Mutating a minibinder against a Streptomyces gas vesicle protein

The target is a gas vesicle protein from Streptomyces.

Target sequence: MPARDELLIDLIDHTEREGAGPRLTVITHGVVLTGRLTTHRTWAVSVADLLDDDSAPDEHFGEAFRREAAEPLARPPVFLHLHGCRLISGASSSPAAVGEYFRVPLDSVTAWSVR

Starting binder sequence: SKMNRLVNRFLSLTEGLPKASDSQIYEVYKQLYKASMSGLSQREKDKKMAKLMIDFLEEYGLGASEEVSELLEEVREEYKALQ

A model of the two together, with the target as the first chain:
């Protein structure tokens, strides 16, 4: 894609600086997803904790995610990190099947809005 | 950790609170993040995060659901244990 959505990139950068972001509606691959933009750190730590909660006590499936959380976000950003996600399907919405956390490649975003 | 699990439940439940505005949710998430990134000991970070969650749930979460009541009780117990 020759043009990047600089407003979305600025919003990701602002979110990383402030520690939290707004709710977005995102259209990707024909699916409508809502979620709150968050830092990569919050997203990765939260996912790591969910993986650890579902694991046996001596399993550490979340370690790769904790390592990613400890690193600065790669520049330029390539993902939206979302939490509190819901899928919009016709007349109703439902929680995402894999829980509340998604990350969405920027190059797969067809459209987005705040709220 | 136990505090991280409580924070994850908090994040999950706050998006559905009818009394909380988007701005209020945004602000508490920002404050939780700042506490987690502070230079304090883990115990002091946990105390700050617990206090933030308690204050938010007492202001915006009372009567919302059984899950919110359970979370508030658990965060209160953890906060007490951190004193």
């Amino acid at each position: 894609m020759p043009a990047r959505d600089e407003l979305l990139i600025d919003l990701i950068d602002h979110t990383e600086r402030e520690g939290a972001g707004p709710r977005l509606t995102v259209i990707t691959h024909g699916v409508v997803l809502t979620g709150r933009l968050t830092t990569h750190r919050t997203w990765a730590v939260s996912v790591a904790d969910l993986l650890d909660d579902d694991s046996a006590p001596d399993e550490h499936f979340g370690e790769a995610f904790r390592r990613e959380a400890a690193e600065p976000l790669a520049r330029p950003p390539v993902f939206l990190h979302l939490h509190g996600c819901r899928l919009i399907s016709g007349a109703s919405s439902s929680p995402a099947a894999v829980g509340e956390y998604f990350r969405v490649p920027l190059d797969s975003v067809t459209a987005w809005s705040v709220r | 950790s136990k505090m991280n699990r409580l924070v994850n439940r908090f994040l999950s439940l706050t998006e559905g609170l009818p009394k909380a505005s988007d701005s209020q949710i945004y602000e508490v998430y920002k404050q939780l993040y700042k506490a987690s990134m502070s230079g304090l000991s883990q115990r002091e970070k946990d105390k700050k995060m617990a206090k933030l969650m308690i204050d938010f749930l007492e202001e915006y979460g009372l009567g919302a659901s059984e899950e919110v009541s359970e979370l508030l009780e658990e965060v209160r117990e953890e906060y007490k244990a951190l004193q």

All structures and binding outcomes here are computed estimates, which experiments would have to confirm.

1. In the starting design, our first incumbent, Tyr29 on the binder's second helix rests against target Arg36 and His83. Is Tyr29Leu a predicted upgrade? No, more of a sidegrade, and the incumbent stays. Leucine only grazes those residues and target Gly19 and Ala20, while binder Glu15 settles against Arg36. The tyrosine ring appears dispensable.

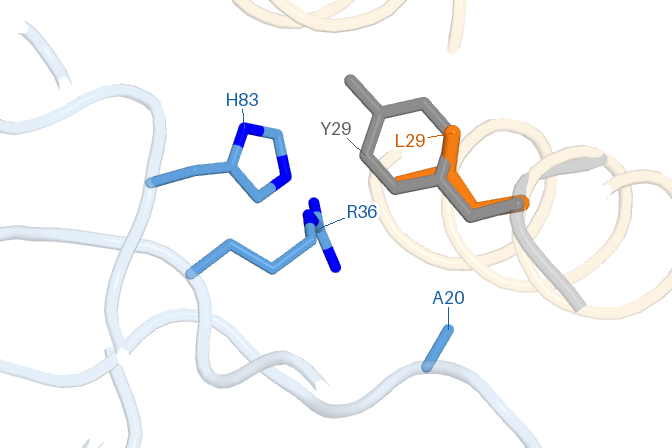
Tyr29Leu with target Ala20, Arg36 and His83, showing the old side chain in gray, the new one in orange and target residues in blue. Here and below, any dashes link polar atoms that lie close in one sampled model; a bond that most other predictions lack is treated as absent in the text.

2. Binder Ser36, also on the second helix, hydrogen-bonds to target Arg41. Does Ser36Phe give better predicted affinity than the incumbent has? No, poorer affinity, so serine stays. The phenyl ring lies against target Valine 45 but has no hydroxyl to offer Arg41. The new hydrophobic contact apparently does not repay the lost polar one.

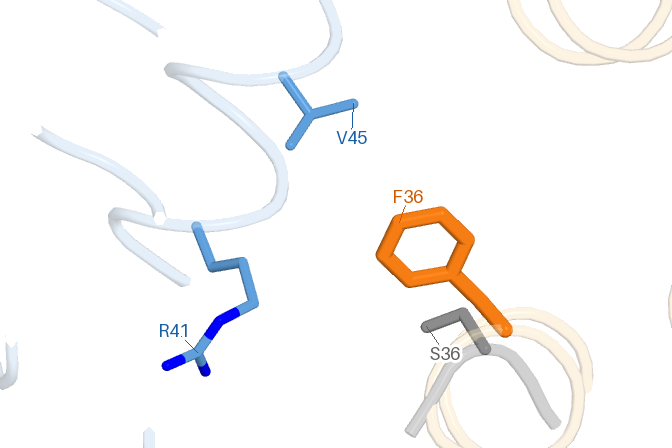
Ser36Phe with target Arg41 and Val45.

3. Ser36Tyr replaces the same hydrogen-bonding serine with a ring that carries a hydroxyl. Does it strengthen modelled binding? No, binding gets weaker, and the mutation is dropped. Tyrosine leans on target Arg41 without recovering the hydrogen bond, and binder Asn4 stops packing against target Asp49. Both aromatic results suggest that this position suits a small polar side chain.

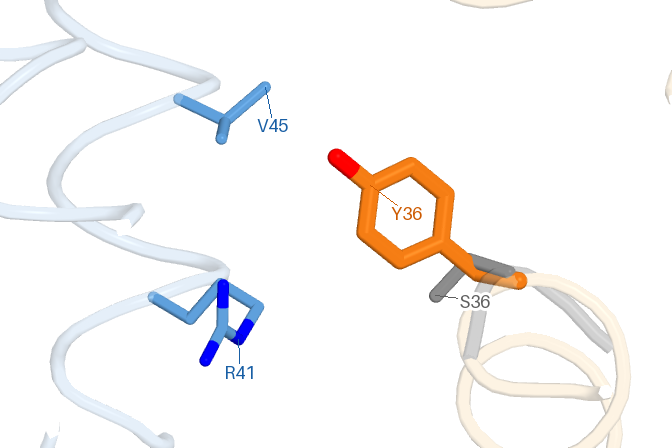
Ser36Tyr with target Arg41 and Val45.

4. On the binder's first helix, Asn4 touches and hydrogen-bonds to target Asp49. Does Asn4Asp weaken or strengthen the predicted association? It does neither appreciably, and asparagine stays. The aspartate puts a negative charge near Asp49, and binder Leu11 loses its packing against target His83. Both changes look unfavorable, so the contacts do not explain the level result.

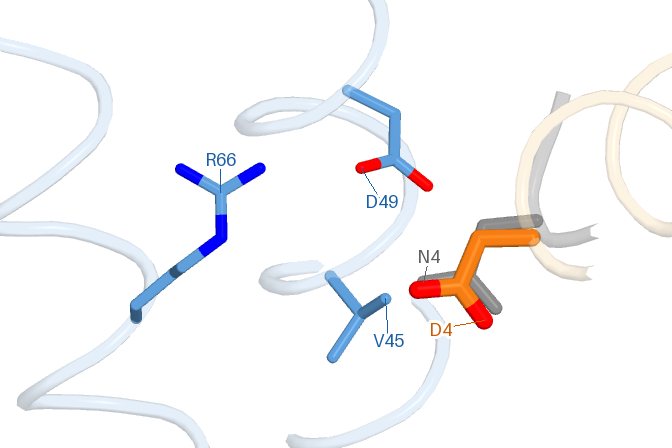
Asn4Asp with target Val45, Asp49 and Arg66.

5. Binder Ser12, on the first helix, hydrogen-bonds to Glu100 in a target loop. Would Ser12Lys compromise the binder's modelled hold? Unlikely; the hold probably stays the same, and the incumbent stands. Lysine lies against Glu100 without forming a salt bridge. Placing opposite charges near each other evidently does not guarantee a gain.

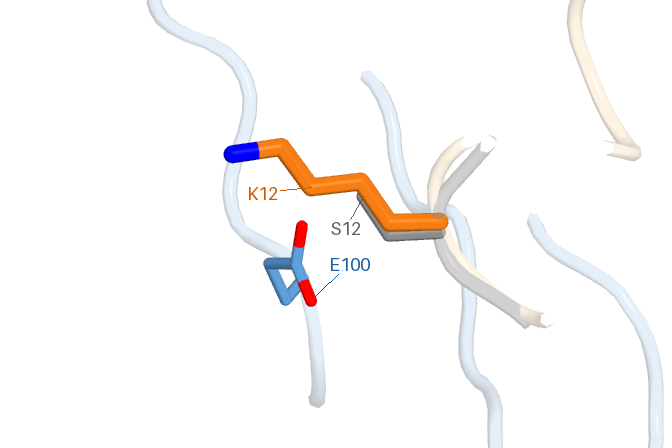
Ser12Lys with target Glu100.

6. Tyr29His puts a smaller, more polar ring where the binder's tyrosine meets target Arg36 and His83. Could it boost predicted binding? Yes, it likely does, and this variant becomes the incumbent. Histidine keeps the Arg36 contact and gives up His83. A compact polar ring may suit this charged neighborhood better than tyrosine or leucine, though the contacts alone do not account for the gain.

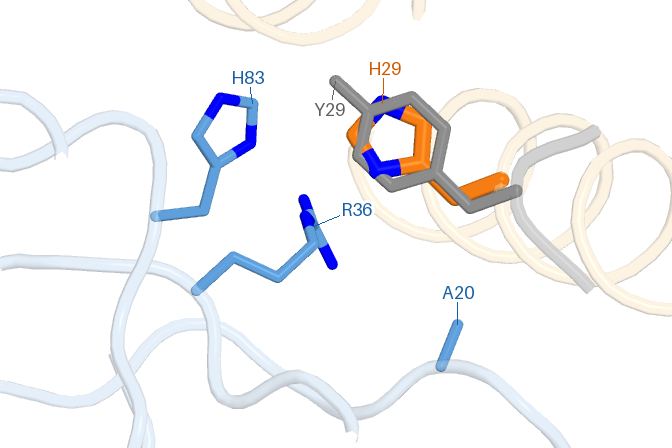
Tyr29His with target Ala20, Arg36 and His83.

7. Asn4Arg exchanges the binder's hydrogen bond to target Asp49 for a long, positive side chain. Is it a predicted upgrade? No, a sidegrade, and it is not kept. Arginine forms a salt bridge with Asp49 and lies along it and Val45, but also approaches the target's positive Arg66. Attraction and repulsion may cancel, or the position may simply matter little.

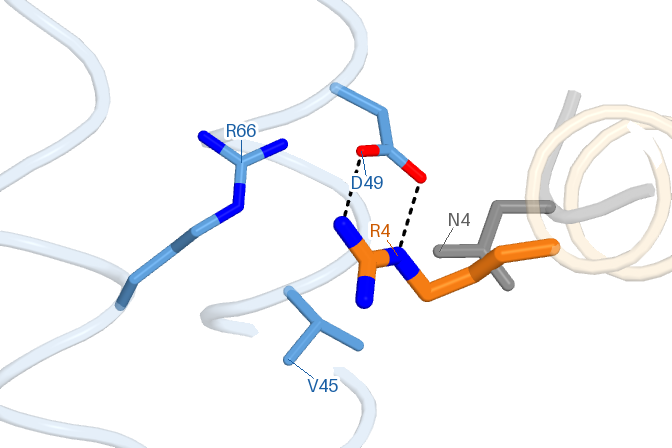
Asn4Arg with target Val45, Asp49 and Arg66.

8. Asn4Leu removes the polar group with which the binder's asparagine engages target Asp49. Does it give better computed affinity than the incumbent has? No, about equal affinity, so asparagine remains. Leucine nestles against target Val45 and Asp49, and the backbone of binder Ser1 picks up a hydrogen bond to Asp49. With acidic, basic and hydrophobic replacements all level, position 4 looks permissive.

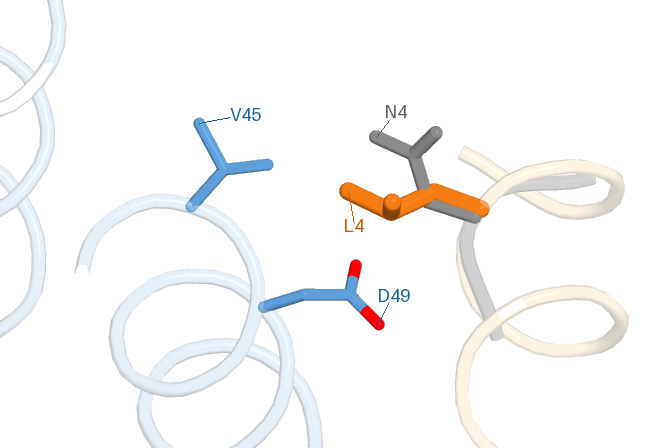
Asn4Leu with target Val45 and Asp49.

9. Binder Glu15, on the first helix, lies against target Arg23 and forms salt bridges with both Arg23 and Arg36. Does Glu15Gly strengthen predicted binding? No, binding gets far weaker, and glutamate stays. Glycine makes no lasting contact with the target. Losing the charge pairing is the likely cause, although glycine's flexibility may also unsettle the helix.

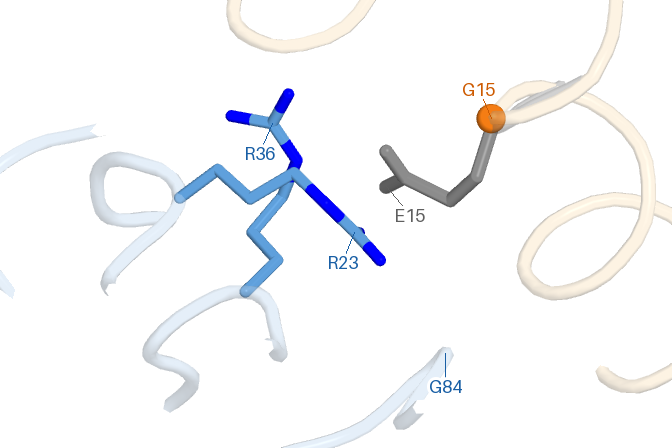
Glu15Gly with target Arg23, Arg36 and Gly84.

10. In the incumbent, Leu11 on the binder's first helix only brushes target Thr42 and His83. Does Leu11Tyr weaken or strengthen the modelled association? It strengthens it, and this round yields a new incumbent that carries Tyr11 alongside His29. Tyrosine sits firmly against both target residues. Its longer, flatter side chain probably fills space that leucine left open.

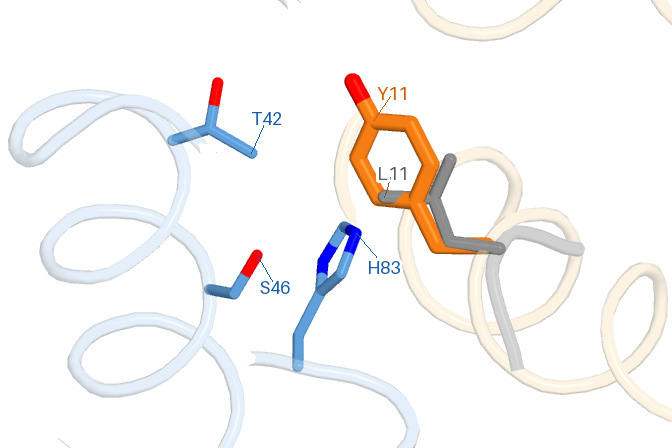
Leu11Tyr with target Thr42, Ser46 and His83.

11. Met37, on the binder's second helix, rests on target Arg41. Would Met37Tyr compromise the predicted hold? Unlikely; the hold probably stays the same, and methionine is retained. Tyrosine preserves the packing and adds a hydrogen bond to Arg41. That bond may do little more than replace one the arginine could make with water.

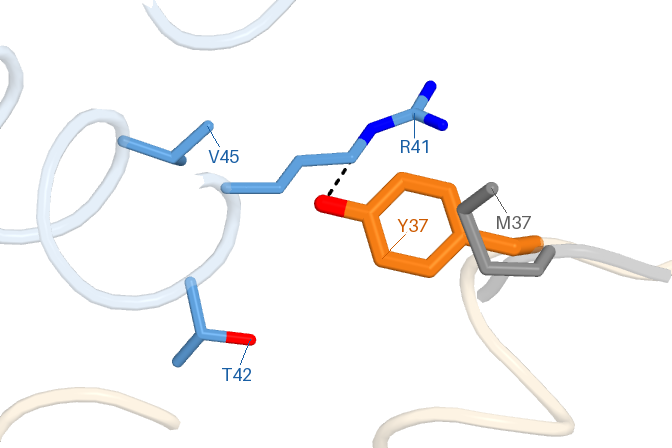
Met37Tyr with target Arg41, Thr42 and Val45.

12. Binder Asn8, on the first helix, touches and hydrogen-bonds to target Ser46. Could Asn8Arg boost computed binding? Yes, it likely does, and Arg8 joins His29 and Tyr11 in the incumbent. Arginine stretches across target Ser46, Asp49, Leu50 and Tyr101 and forms salt bridges with Asp49 and Asp53, while binder Arg5 stops packing against Asp53. Long reach and a positive tip seem well matched to this acidic face of a target helix.

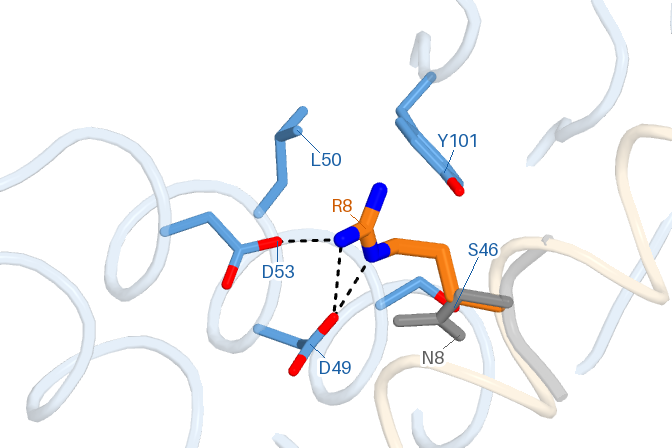
Asn8Arg with target Ser46, Asp49, Leu50, Asp53 and Tyr101.

13. Arg8Phe puts an uncharged ring in place of the binder arginine that pairs with target Asp49 and Asp53 and reaches Leu50 and Tyr101. Is it a predicted upgrade? No, a large downgrade, and arginine stays. Phenylalanine contacts target Val45, Ser46 and Asp49, but the salt bridges and the longer reach are gone. Binder Arg5 packs against Asp53 again, without rescuing the design. Bulk alone is apparently no substitute for arginine's charge and length.

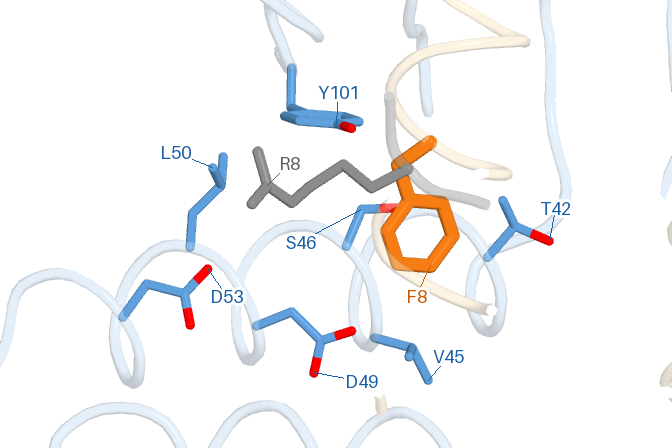
Arg8Phe with target Thr42, Val45, Ser46, Asp49, Leu50, Asp53 and Tyr101.

14. Ile25, on the binder's second helix, sits against target Arg36. Does Ile25Val give better predicted affinity than the incumbent has? No, about equal affinity, and isoleucine stays. Valine, shorter by a carbon, maintains the contact. A compact branched side chain seems sufficient here.

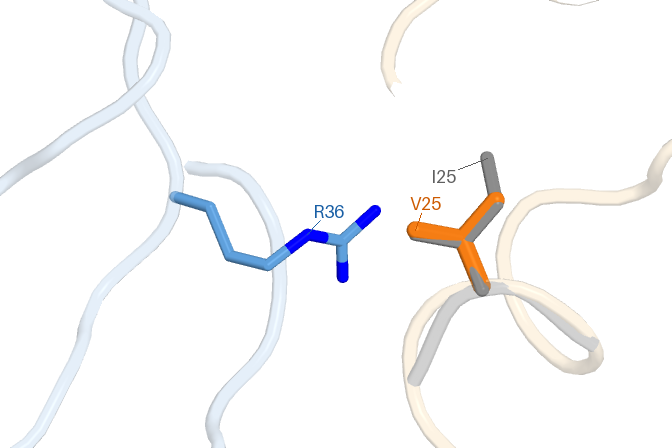
Ile25Val with target Arg36.

15. Binder Lys34, on the second helix, makes only glancing contact with target Glu18. Does Lys34Ala strengthen modelled binding? No, binding stays about the same, and the incumbent is unchanged. Alanine has no persistent target contact, and binder Arg8 loses its packing against target Asp49. The lysine probably contributes little, perhaps because binder Lys30 already pairs with Glu18.

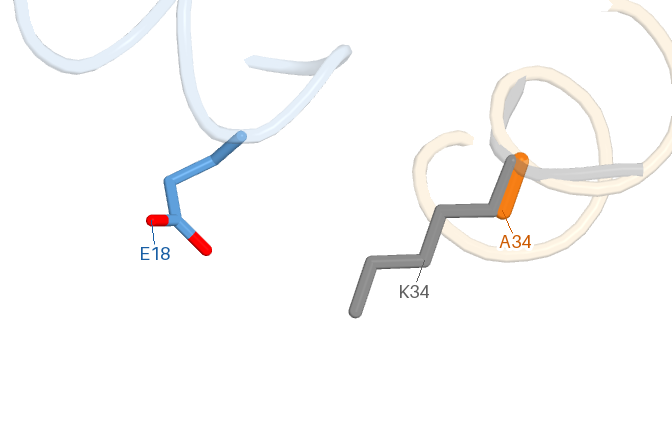
Lys34Ala with target Glu18.

16. Ile25Tyr places a large aromatic ring where the binder's isoleucine meets target Arg36. Does it weaken or strengthen the predicted association? It weakens it greatly, and isoleucine is kept. Tyrosine hardly reaches Arg36, and binder Arg8 loses contact with target Tyr101. Since valine is tolerated, the ring may be too bulky to fit and may shift how the binder sits.

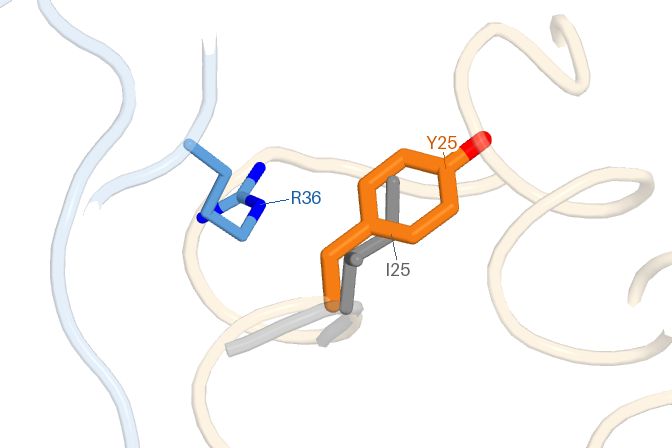
Ile25Tyr with target Arg36.

The best design overall carries Asn8Arg, Leu11Tyr and Tyr29His. It is predicted to bind far better than the starting design, and its interface is modelled with confidence.

Final binder sequence: SKMNRLVRRFYSLTEGLPKASDSQIYEVHKQLYKASMSGLSQREKDKKMAKLMIDFLEEYGLGASEEVSELLEEVREEYKALQ

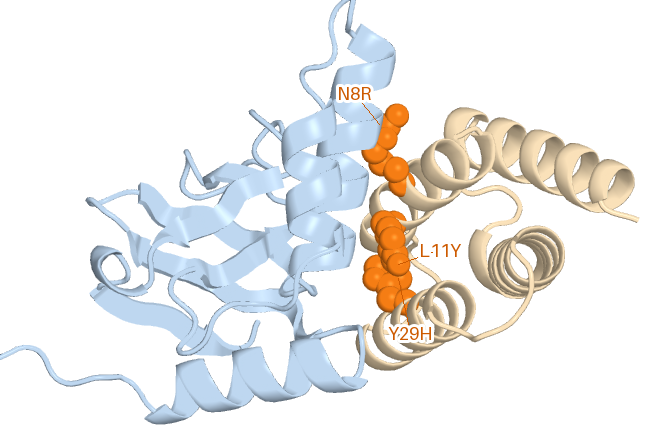
The whole final complex, with the target in pale blue, the binder in pale orange and the side chains that differ from the start as orange spheres.

The predictions favor a binder that matches the target's separate patches of charge. On the first helix, this means a long, positive Arg8 against target Asp49 and Asp53, supported by binder Arg5, and an acidic Glu15 between target Arg23 and Arg36. Between these anchors, an aromatic ring at binder position 11 suits target Thr42 and His83.

On the second helix, the predictions favor isoleucine or valine at position 25, beside target Arg36. They prefer histidine at 29 and serine at 36, although neither shows a firm contact in the final model. Binder Asp22 pairs with target Arg36 and binder Lys30 with target Glu18, while binder Tyr26 covers target Ala20 and Gly21, and binder Tyr33 covers target Gly19, Thr39 and Arg41. These binder residues were never mutated, so their importance is untested.

Binder positions 4, 12, 34 and 37 accept the replacements tried with little predicted effect. The changes to avoid, by these predictions, are stripping the charged side chain from position 8 or 15 and putting a large aromatic ring at position 25 or 36.